The target is a Nudix hydrolase domain-containing protein from Hyphomicrobiales.

Target sequence: MVTSPPIIHGVSVICREHGRFLLVERGREPWKGWLAFPGGGRDAGETPQQAARRELLEETGLTAETLKHFATVDLSKDNGGTYAASYYLAVFRAHGVTGEARAADDAAAIVWLDLDEMAASQVTQSTLIVAREVARFEDGGAR

Starting nanobody (VHH), numbered sequentially along the chain: DVQLVESGGGLVQPGGSLRLSCAASESTISNYNMAWYRQGPGEQRELVAVISNDGIIIYADSVKGRFTISRDNAKNMVYLLMSNLRPEDTAVYYCNRRGGDPWGQGTQVTVSS

Co-folded model of the target and the binder:
Amino acid sequence: MVTSPPIIHGVSVICREHGRFLLVERGREPWKGWLAFPGGGRDAGETPQQAARRELLEETGLTAETLKHFATVDLSKDNGGTYAASYYLAVFRAHGVTGEARAADDAAAIVWLDLDEMAASQVTQSTLIVAREVARFEDGGAR
Amino acid sequence: DVQLVESGGGLVQPGGSLRLSCAASESTISNYNMAWYRQGPGEQRELVAVISNDGIIIYADSVKGRFTISRDNAKNMVYLLMSNLRPEDTAVYYCNRRGGDPWGQGTQVTVSS
């Protein structure tokens, strides 16, 4: 066997309630100061799902019963961001979310925005694209 | 108004490959996010892949690692390279400019022995 799957470098977690997405202000480059989904890089030895649970808890205080992998984002050519090489982001949809969201650790702020508010805000392009596809998926009756 | 014409579909055996093309006319695609969607028999149209004007690429989980989306703005083209095809990939494939343009007729991909 000489093939291998792409290495997932980071994760994002989508919490969506009443048409609003949970976003955090990025505390690190690239895109420092911009709004994005909770998330971050994988630690050594973590699966992407383990990283997603950890980042959600660390940045927001929230936990989720399940995390369903929705899509993989290739950020290698993000013209507005500065990624050193190939960067693949696994995006999870959260279900059974519990806790009270609050900014913690490296997150500067937490907000809940709908798509129109996101489009009018300083939200990273990858975040807005993913949010629109999640809304289309969920509002089309998918679970 | 942009006109989008999909082509390159056909009958292929499992494990095979196909390359779909989306030719745009009447309007340029260079400033738009472009996407491929698919619709199987009796199913809702679902996302396959997105390629942004800035080079961000998104793949649905069901196709990651098997499909590659690309674009050629100079030729006003979008492509979908499909490899390691499976019977569940059988569908009509549509490209769309993600500004709400009308859907084209699509191109049929059938994966069957």

All structures and binding outcomes here are computed predictions, with no experimental measurement behind them.

The first candidate carries Ser52→Asn/Ile58→Leu and is far less likely to bind, by the model, than the starting nanobody, which remains the baseline. In the binder's CDR2, Ile58 rests against a hydrophobic patch of target Val73, Ile129 and Val130, while Ser52 grazes Ile129. The candidate cannot be placed reliably, so its new contacts are unknown.

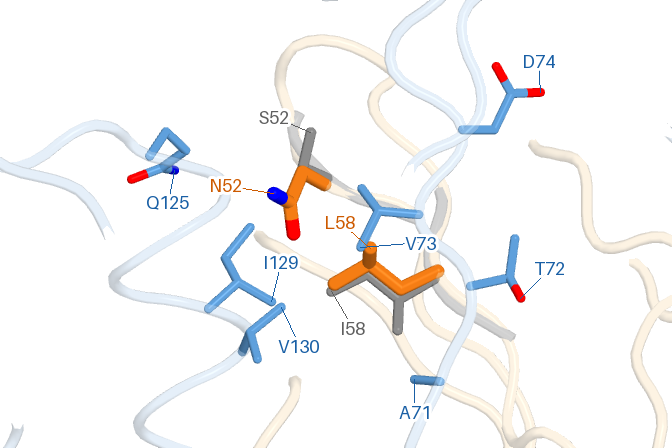
Ser52→Asn/Ile58→Leu overlaid on the baseline pose, with old side chains gray, new ones orange, and target residues including Val73, Ile129 and Val130 blue. Here and below, any dashes link polar atoms that lie close in one sampled model; the discussion ignores those that don't recur across predictions.

Asp54→Val/Gly55→Ala makes predicted binding much less likely. The backbone of CDR2 Asp54 hydrogen-bonds to target Asn79, and Gly55 lightly touches target Asp74 and Lys77. No dependable complex emerges after the change. Glycine allows backbone angles that alanine disfavors, so a strained turn is one possible cause.

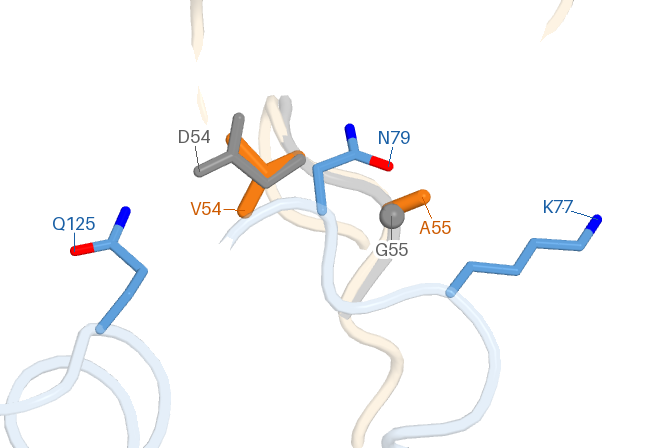
Asp54→Val/Gly55→Ala on the baseline pose, beside target Lys77, Asn79 and Gln125.

With Ser52→Gly/Tyr59→Val/Arg98→Ile, the model finds binding far less likely. CDR2 Tyr59 pairs backbone to backbone with target Thr72. CDR3 Arg98 forms a salt bridge with target Glu133, though it also lies near the like-charged target Arg136. Isoleucine offers the glutamate no polar partner, but the uncertain pose leaves the cause open.

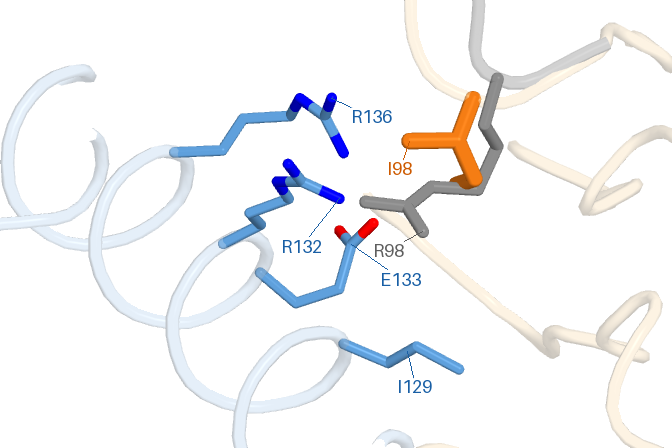
Arg98→Ile on the baseline pose, near target Glu133 and Arg136.

Ser52→Val/Tyr59→Asp/Arg98→Phe is also computed to be much less likely to bind, and has no trustworthy placement. Phenylalanine cannot replace the salt bridge to target Glu133, and aspartate, a poor strand former, may weaken the backbone pairing with target Thr72.

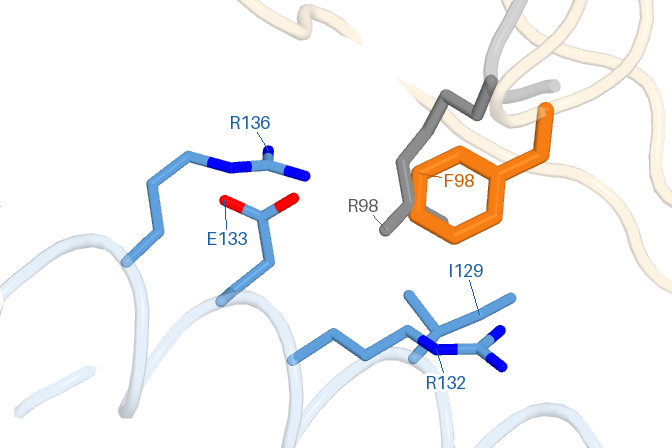
Arg98→Phe with target Ile129, Arg132, Glu133 and Arg136.

For Ile56→Ala/Tyr59→Leu, the predicted chance of binding drops sharply. CDR2 Ile56 lies against target Asp78, Gln125 and Ser126, a surface that alanine is probably too short to cover. Leucine could in principle keep the backbone bond to target Thr72, but there is no reliable complex in which to check.

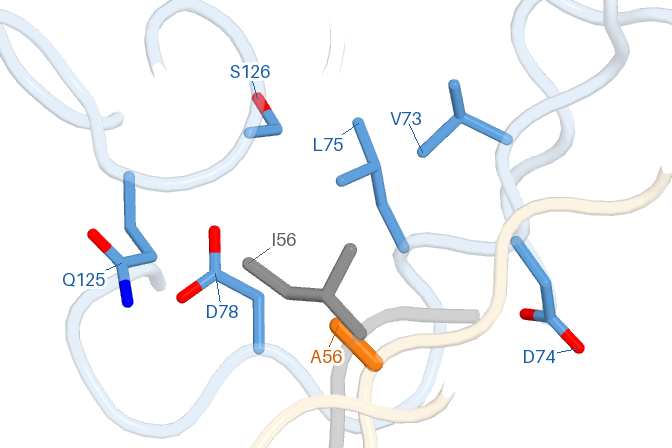
Ile56→Ala on the baseline pose, among target Asp78, Gln125 and Ser126.

Asn53→Asp/Arg98→Ser is far more likely to bind, by the model, and becomes the baseline. CDR2 Asp53 hydrogen-bonds to target Gln125, which the asparagine only brushed. Ser98 trades the salt bridge with target Glu133 for a hydrogen bond and removes a positive charge from beside target Arg136.

Elsewhere, binder Asn33 settles against target Ile129, binder Tyr37 against target Glu133, and the binder's Gly99 backbone bonds to target Arg136. The backbone bond from binder Asp54 to target Asn79 is lost. A small, neutral residue plausibly lets CDR3 fit the target helix better, although the two substitutions cannot be credited separately.

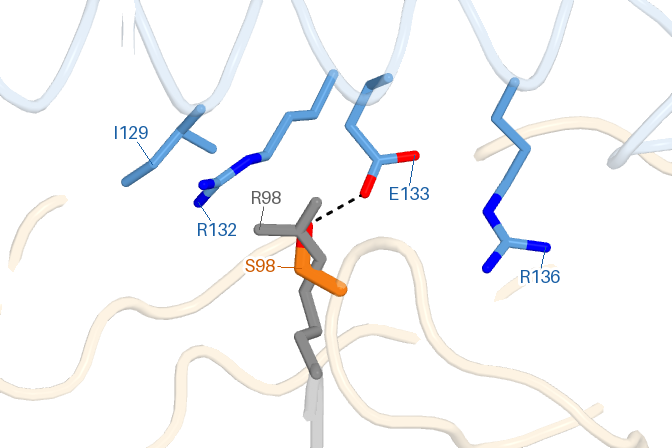
Arg98→Ser with target Ile129, Arg132, Glu133 and Arg136.

Against this baseline, Asp54→Asn/Ile57→Trp/Ser98→Phe is predicted to be far less likely to bind. Binder Asp54 only skims target Gln125, while CDR2 Ile57 pairs with the backbone of target Asp74. The candidate's position is unresolved. Losing the serine hydroxyl that bonds to target Glu133 may matter, as may the added aromatic bulk.

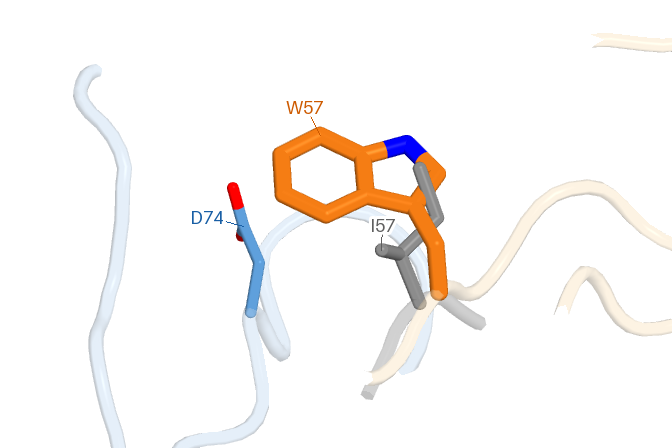
Ile57→Trp beside target Asp74.

Ile57→His/Gly99→Asp/Gly100→Gln greatly lowers the modelled likelihood of binding. His57 keeps the backbone pairing with target Asp74, but the backbone bonds from the CDR3 glycines to target Arg136 disappear: Asp99 hardly reaches it, and Gln100 has no lasting contact. Binder Ser98 also loses its bond to target Glu133. Binder Tyr37 gains a bond to Arg136 but stops packing against Glu133. A change in CDR3 shape could explain these losses.

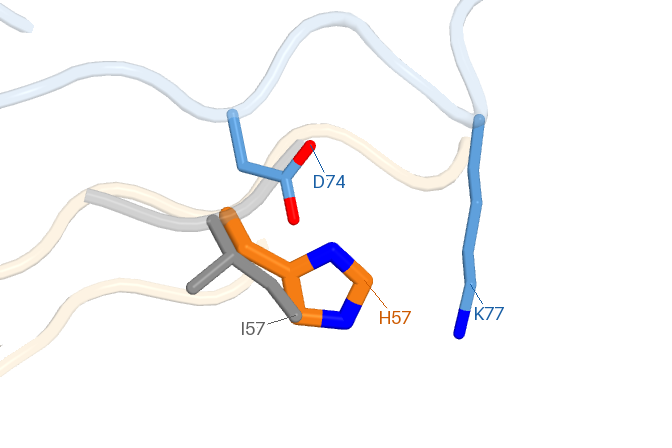
Ile57→His with target Asp74 and Lys77.

The model rates Asn33→Thr/Ser52→His/Gly99→Asp much less likely to bind. In the baseline, CDR1 Asn33 leans on target Ile129, Ser52 grazes target Gln125 and Ile129, and Gly99 bonds to target Arg136. Histidine might crowd the target helix, but without a credible pose this is conjecture.

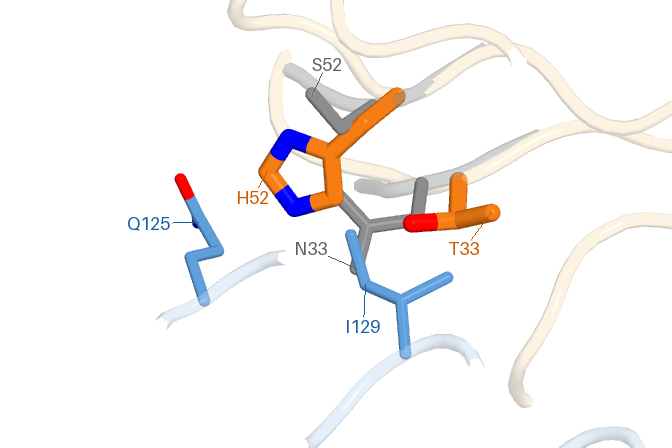
Asn33→Thr/Ser52→His near target Gln125 and Ile129.

Ile58→Pro/Ser98→Asp leaves binding far less likely in the prediction, with no settled arrangement of the chains. Proline removes the isoleucine that covers target Val73 and Ile129 and may distort the paired strand. Aspartate puts a negative charge where serine bonded to target Glu133, which could cause repulsion.

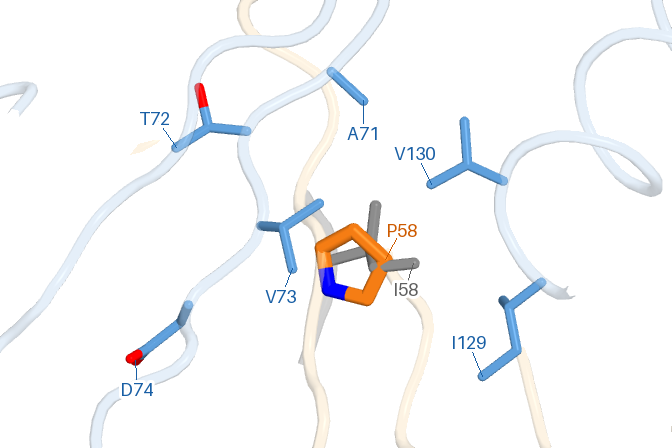
Ile58→Pro on the baseline pose, facing target Val73, Ile129 and Val130.

Val50→His/Ile58→Leu/Asp101→Glu comes out much less likely to bind, by the model. In CDR2, His50 replaces valine's packing against target Glu133 with a hydrogen bond and also meets target Ile129. Leu58 keeps target Val73 but shifts from Ile129 to Ala71 and Val130. CDR3 Glu101 loses the aspartate's faint contact with target Arg136.

Binder Ile56 gains contact with target Ile129, while binder Asn33 and Tyr37 lose their packing and Asp53 its bond to target Gln125. The new contacts seem to come at the expense of the surrounding fit.

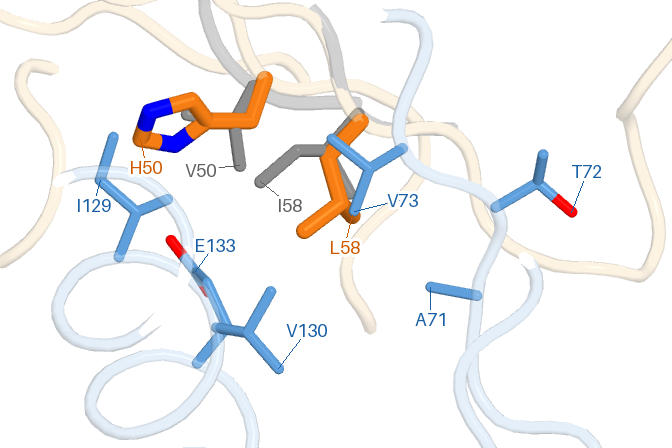
Val50→His/Ile58→Leu with target Ala71, Val73, Ile129, Val130 and Glu133.

On its own, Ile58→Tyr makes the nanobody far less likely to bind in the model, and no convincing complex forms. Here the loss belongs to a single position. The space between target Val73 and Ile129 probably suits a compact aliphatic side chain better than a large ring with a polar tip.

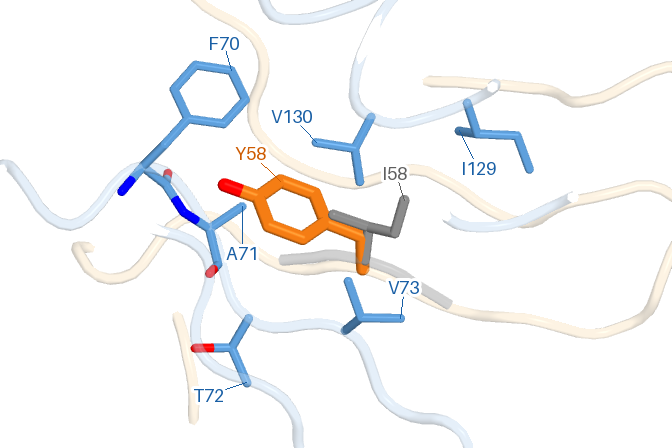
Ile58→Tyr on the baseline pose, near target Val73, Ile129 and Val130.

Predicted binding is much less likely with Asn33→Trp/Ser98→Tyr/Gly100→Trp. The original small residues contact target Ile129, Glu133 and Arg136, respectively, along one face of a helix. Large aromatics may not fit there, though the candidate's placement is too uncertain to show this.

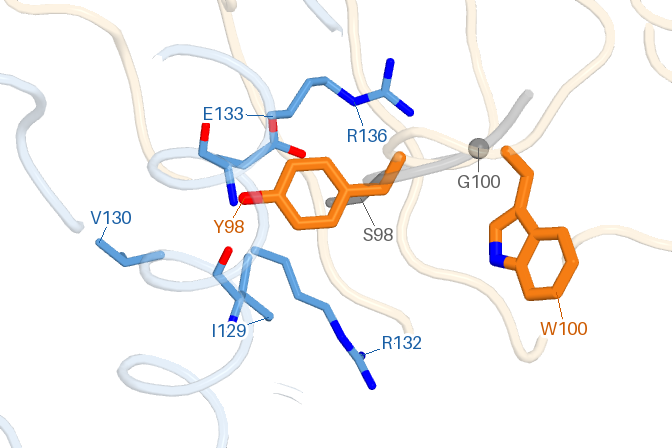
Ser98→Tyr/Gly100→Trp on the baseline pose, along target Ile129, Glu133 and Arg136.

Met34→Leu/Asp54→Thr/Gly99→Ala is more likely to bind, according to the model, and all three substitutions enter the baseline. Thr54 turns a glancing contact with target Gln125 into a hydrogen bond. Ala99 keeps the backbone bond to target Arg136, adds one to Glu133 and nestles against Arg132, suggesting that a methyl group fills useful space. Framework Gln44 gains a bond to the backbone of target Phe137. CDR1 position 34 has no steady target contact before or after, so any contribution from it is presumably indirect.

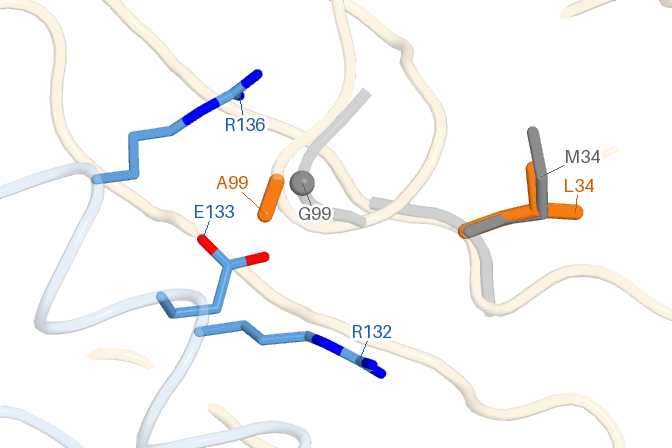
Met34→Leu/Gly99→Ala with target Arg132, Glu133 and Arg136.

Gly55→Ser/Ser98→Arg sharply reduces the computed chance of binding. Ser55 just brushes target Lys77, as glycine did. The restored Arg98 loses serine's bond to target Glu133 without recovering the salt bridge, and only grazes target Arg136. Binder Ala99 loses its bond to Glu133 too, and binder Asn33 and Lys64 no longer rest on target Ile129 and Thr72. The contacts point toward arginine's size and charge, although its effect is not isolated.

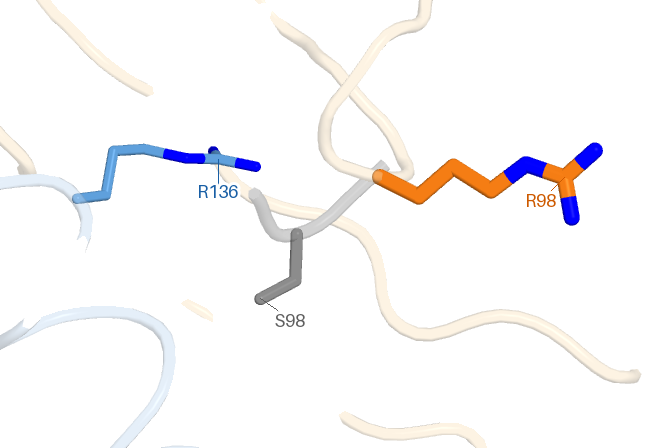
Ser98→Arg beside target Arg136, with the baseline binder laid onto the candidate's pose.

Ile58→Met/Tyr59→Asp/Gly100→Tyr is far less likely to bind, by the model, and yields no reliable pose. The replaced residues supply packing against target Val73 and Ile129, backbone pairing with Thr72, and a backbone bond to Arg136. Disturbing any of these could account for the result.

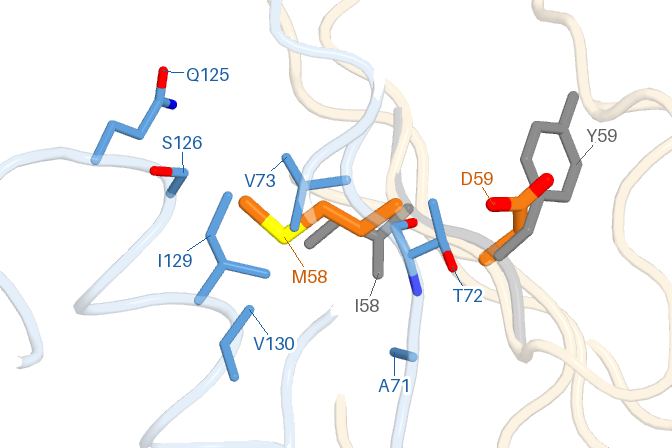
Ile58→Met/Tyr59→Asp on the baseline pose, near target Thr72, Val73 and Ile129.

With Ile57→Leu, the model finds binding more likely, and the substitution is carried forward. The backbone pairing with target Asp74 persists, and leucine also lies against that residue, a contact that isoleucine made in the starting design but lacks in the baseline. Moving the side-chain branch outward apparently improves the fit without adding bulk.

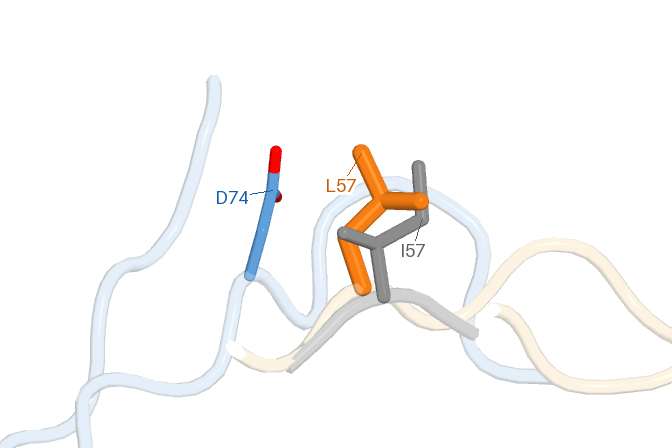
Ile57→Leu beside target Asp74.

Leu57→Asn/Ala99→Trp/Gly100→Glu is predicted to be much less likely to bind. Asn57 retains the backbone bond to target Asp74 but loses the packing. Trp99 and Glu100 give up the backbone bonds to the target helix, leaving only marginal contact with its arginines, and binder Asp101 loses a salt bridge to target Arg136. Larger side chains again seem to unsettle CDR3.

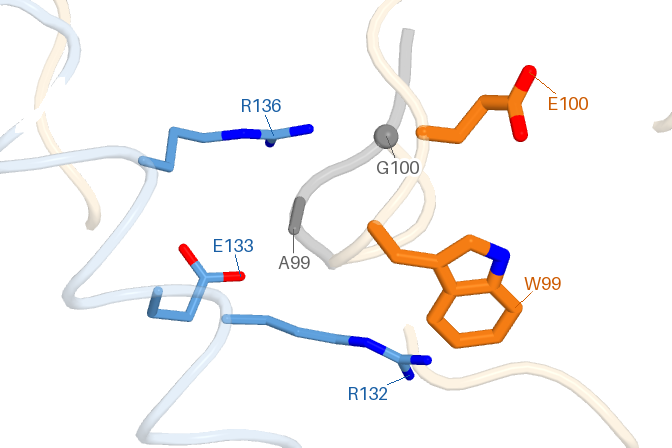
Ala99→Trp/Gly100→Glu with target Arg132, Glu133 and Arg136.

The best design overall carries Met34→Leu/Asn53→Asp/Asp54→Thr/Ile57→Leu/Arg98→Ser/Gly99→Ala. By the model, it is far more likely to bind than the starting nanobody, and its interface is predicted with confidence.

Final sequence: DVQLVESGGGLVQPGGSLRLSCAASESTISNYNLAWYRQGPGEQRELVAVISDTGILIYADSVKGRFTISRDNAKNMVYLLMSNLRPEDTAVYYCNRSAGDPWGQGTQVTVSS

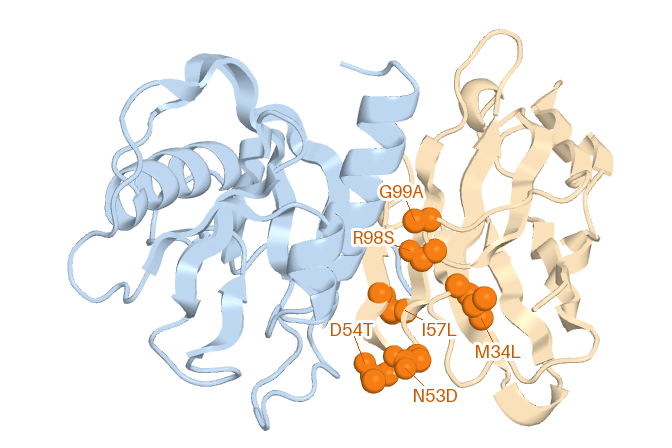
The final complex, with the target pale blue, the binder pale orange, and side chains that differ from the start as orange spheres.

The predictions favor a binder whose CDR2 pairs with the target strand at Thr72 and Asp74, through the backbones of binder Tyr59 and Leu57. Leucine at 57 is the only gain shown in isolation. Binder Ile58 suits the hydrophobic patch at target Val73 and Ile129: tyrosine alone is strongly disfavored, and every combination replacing it also fares poorly. Nearby, the preferred design keeps Ile56 for packing and offers short polar side chains at 53 and 54 to target Gln125.

Against the target helix bearing Arg132, Glu133 and Arg136, the predictions favor small CDR3 residues: serine at 98 for its hydroxyl, and alanine at 99 and glycine at 100 for backbone hydrogen bonds, followed by Asp101 for a salt bridge. Binder Asn33 and Val50 and framework Tyr37, Leu47 and Trp103 also cover this helix, while framework Gln44 and Asp61 bond near the target's C terminus and to its His69. Bulky or charged residues at binder positions 98 to 100, and poor strand formers at 58 and 59, appear best avoided, although that evidence comes from combined substitutions.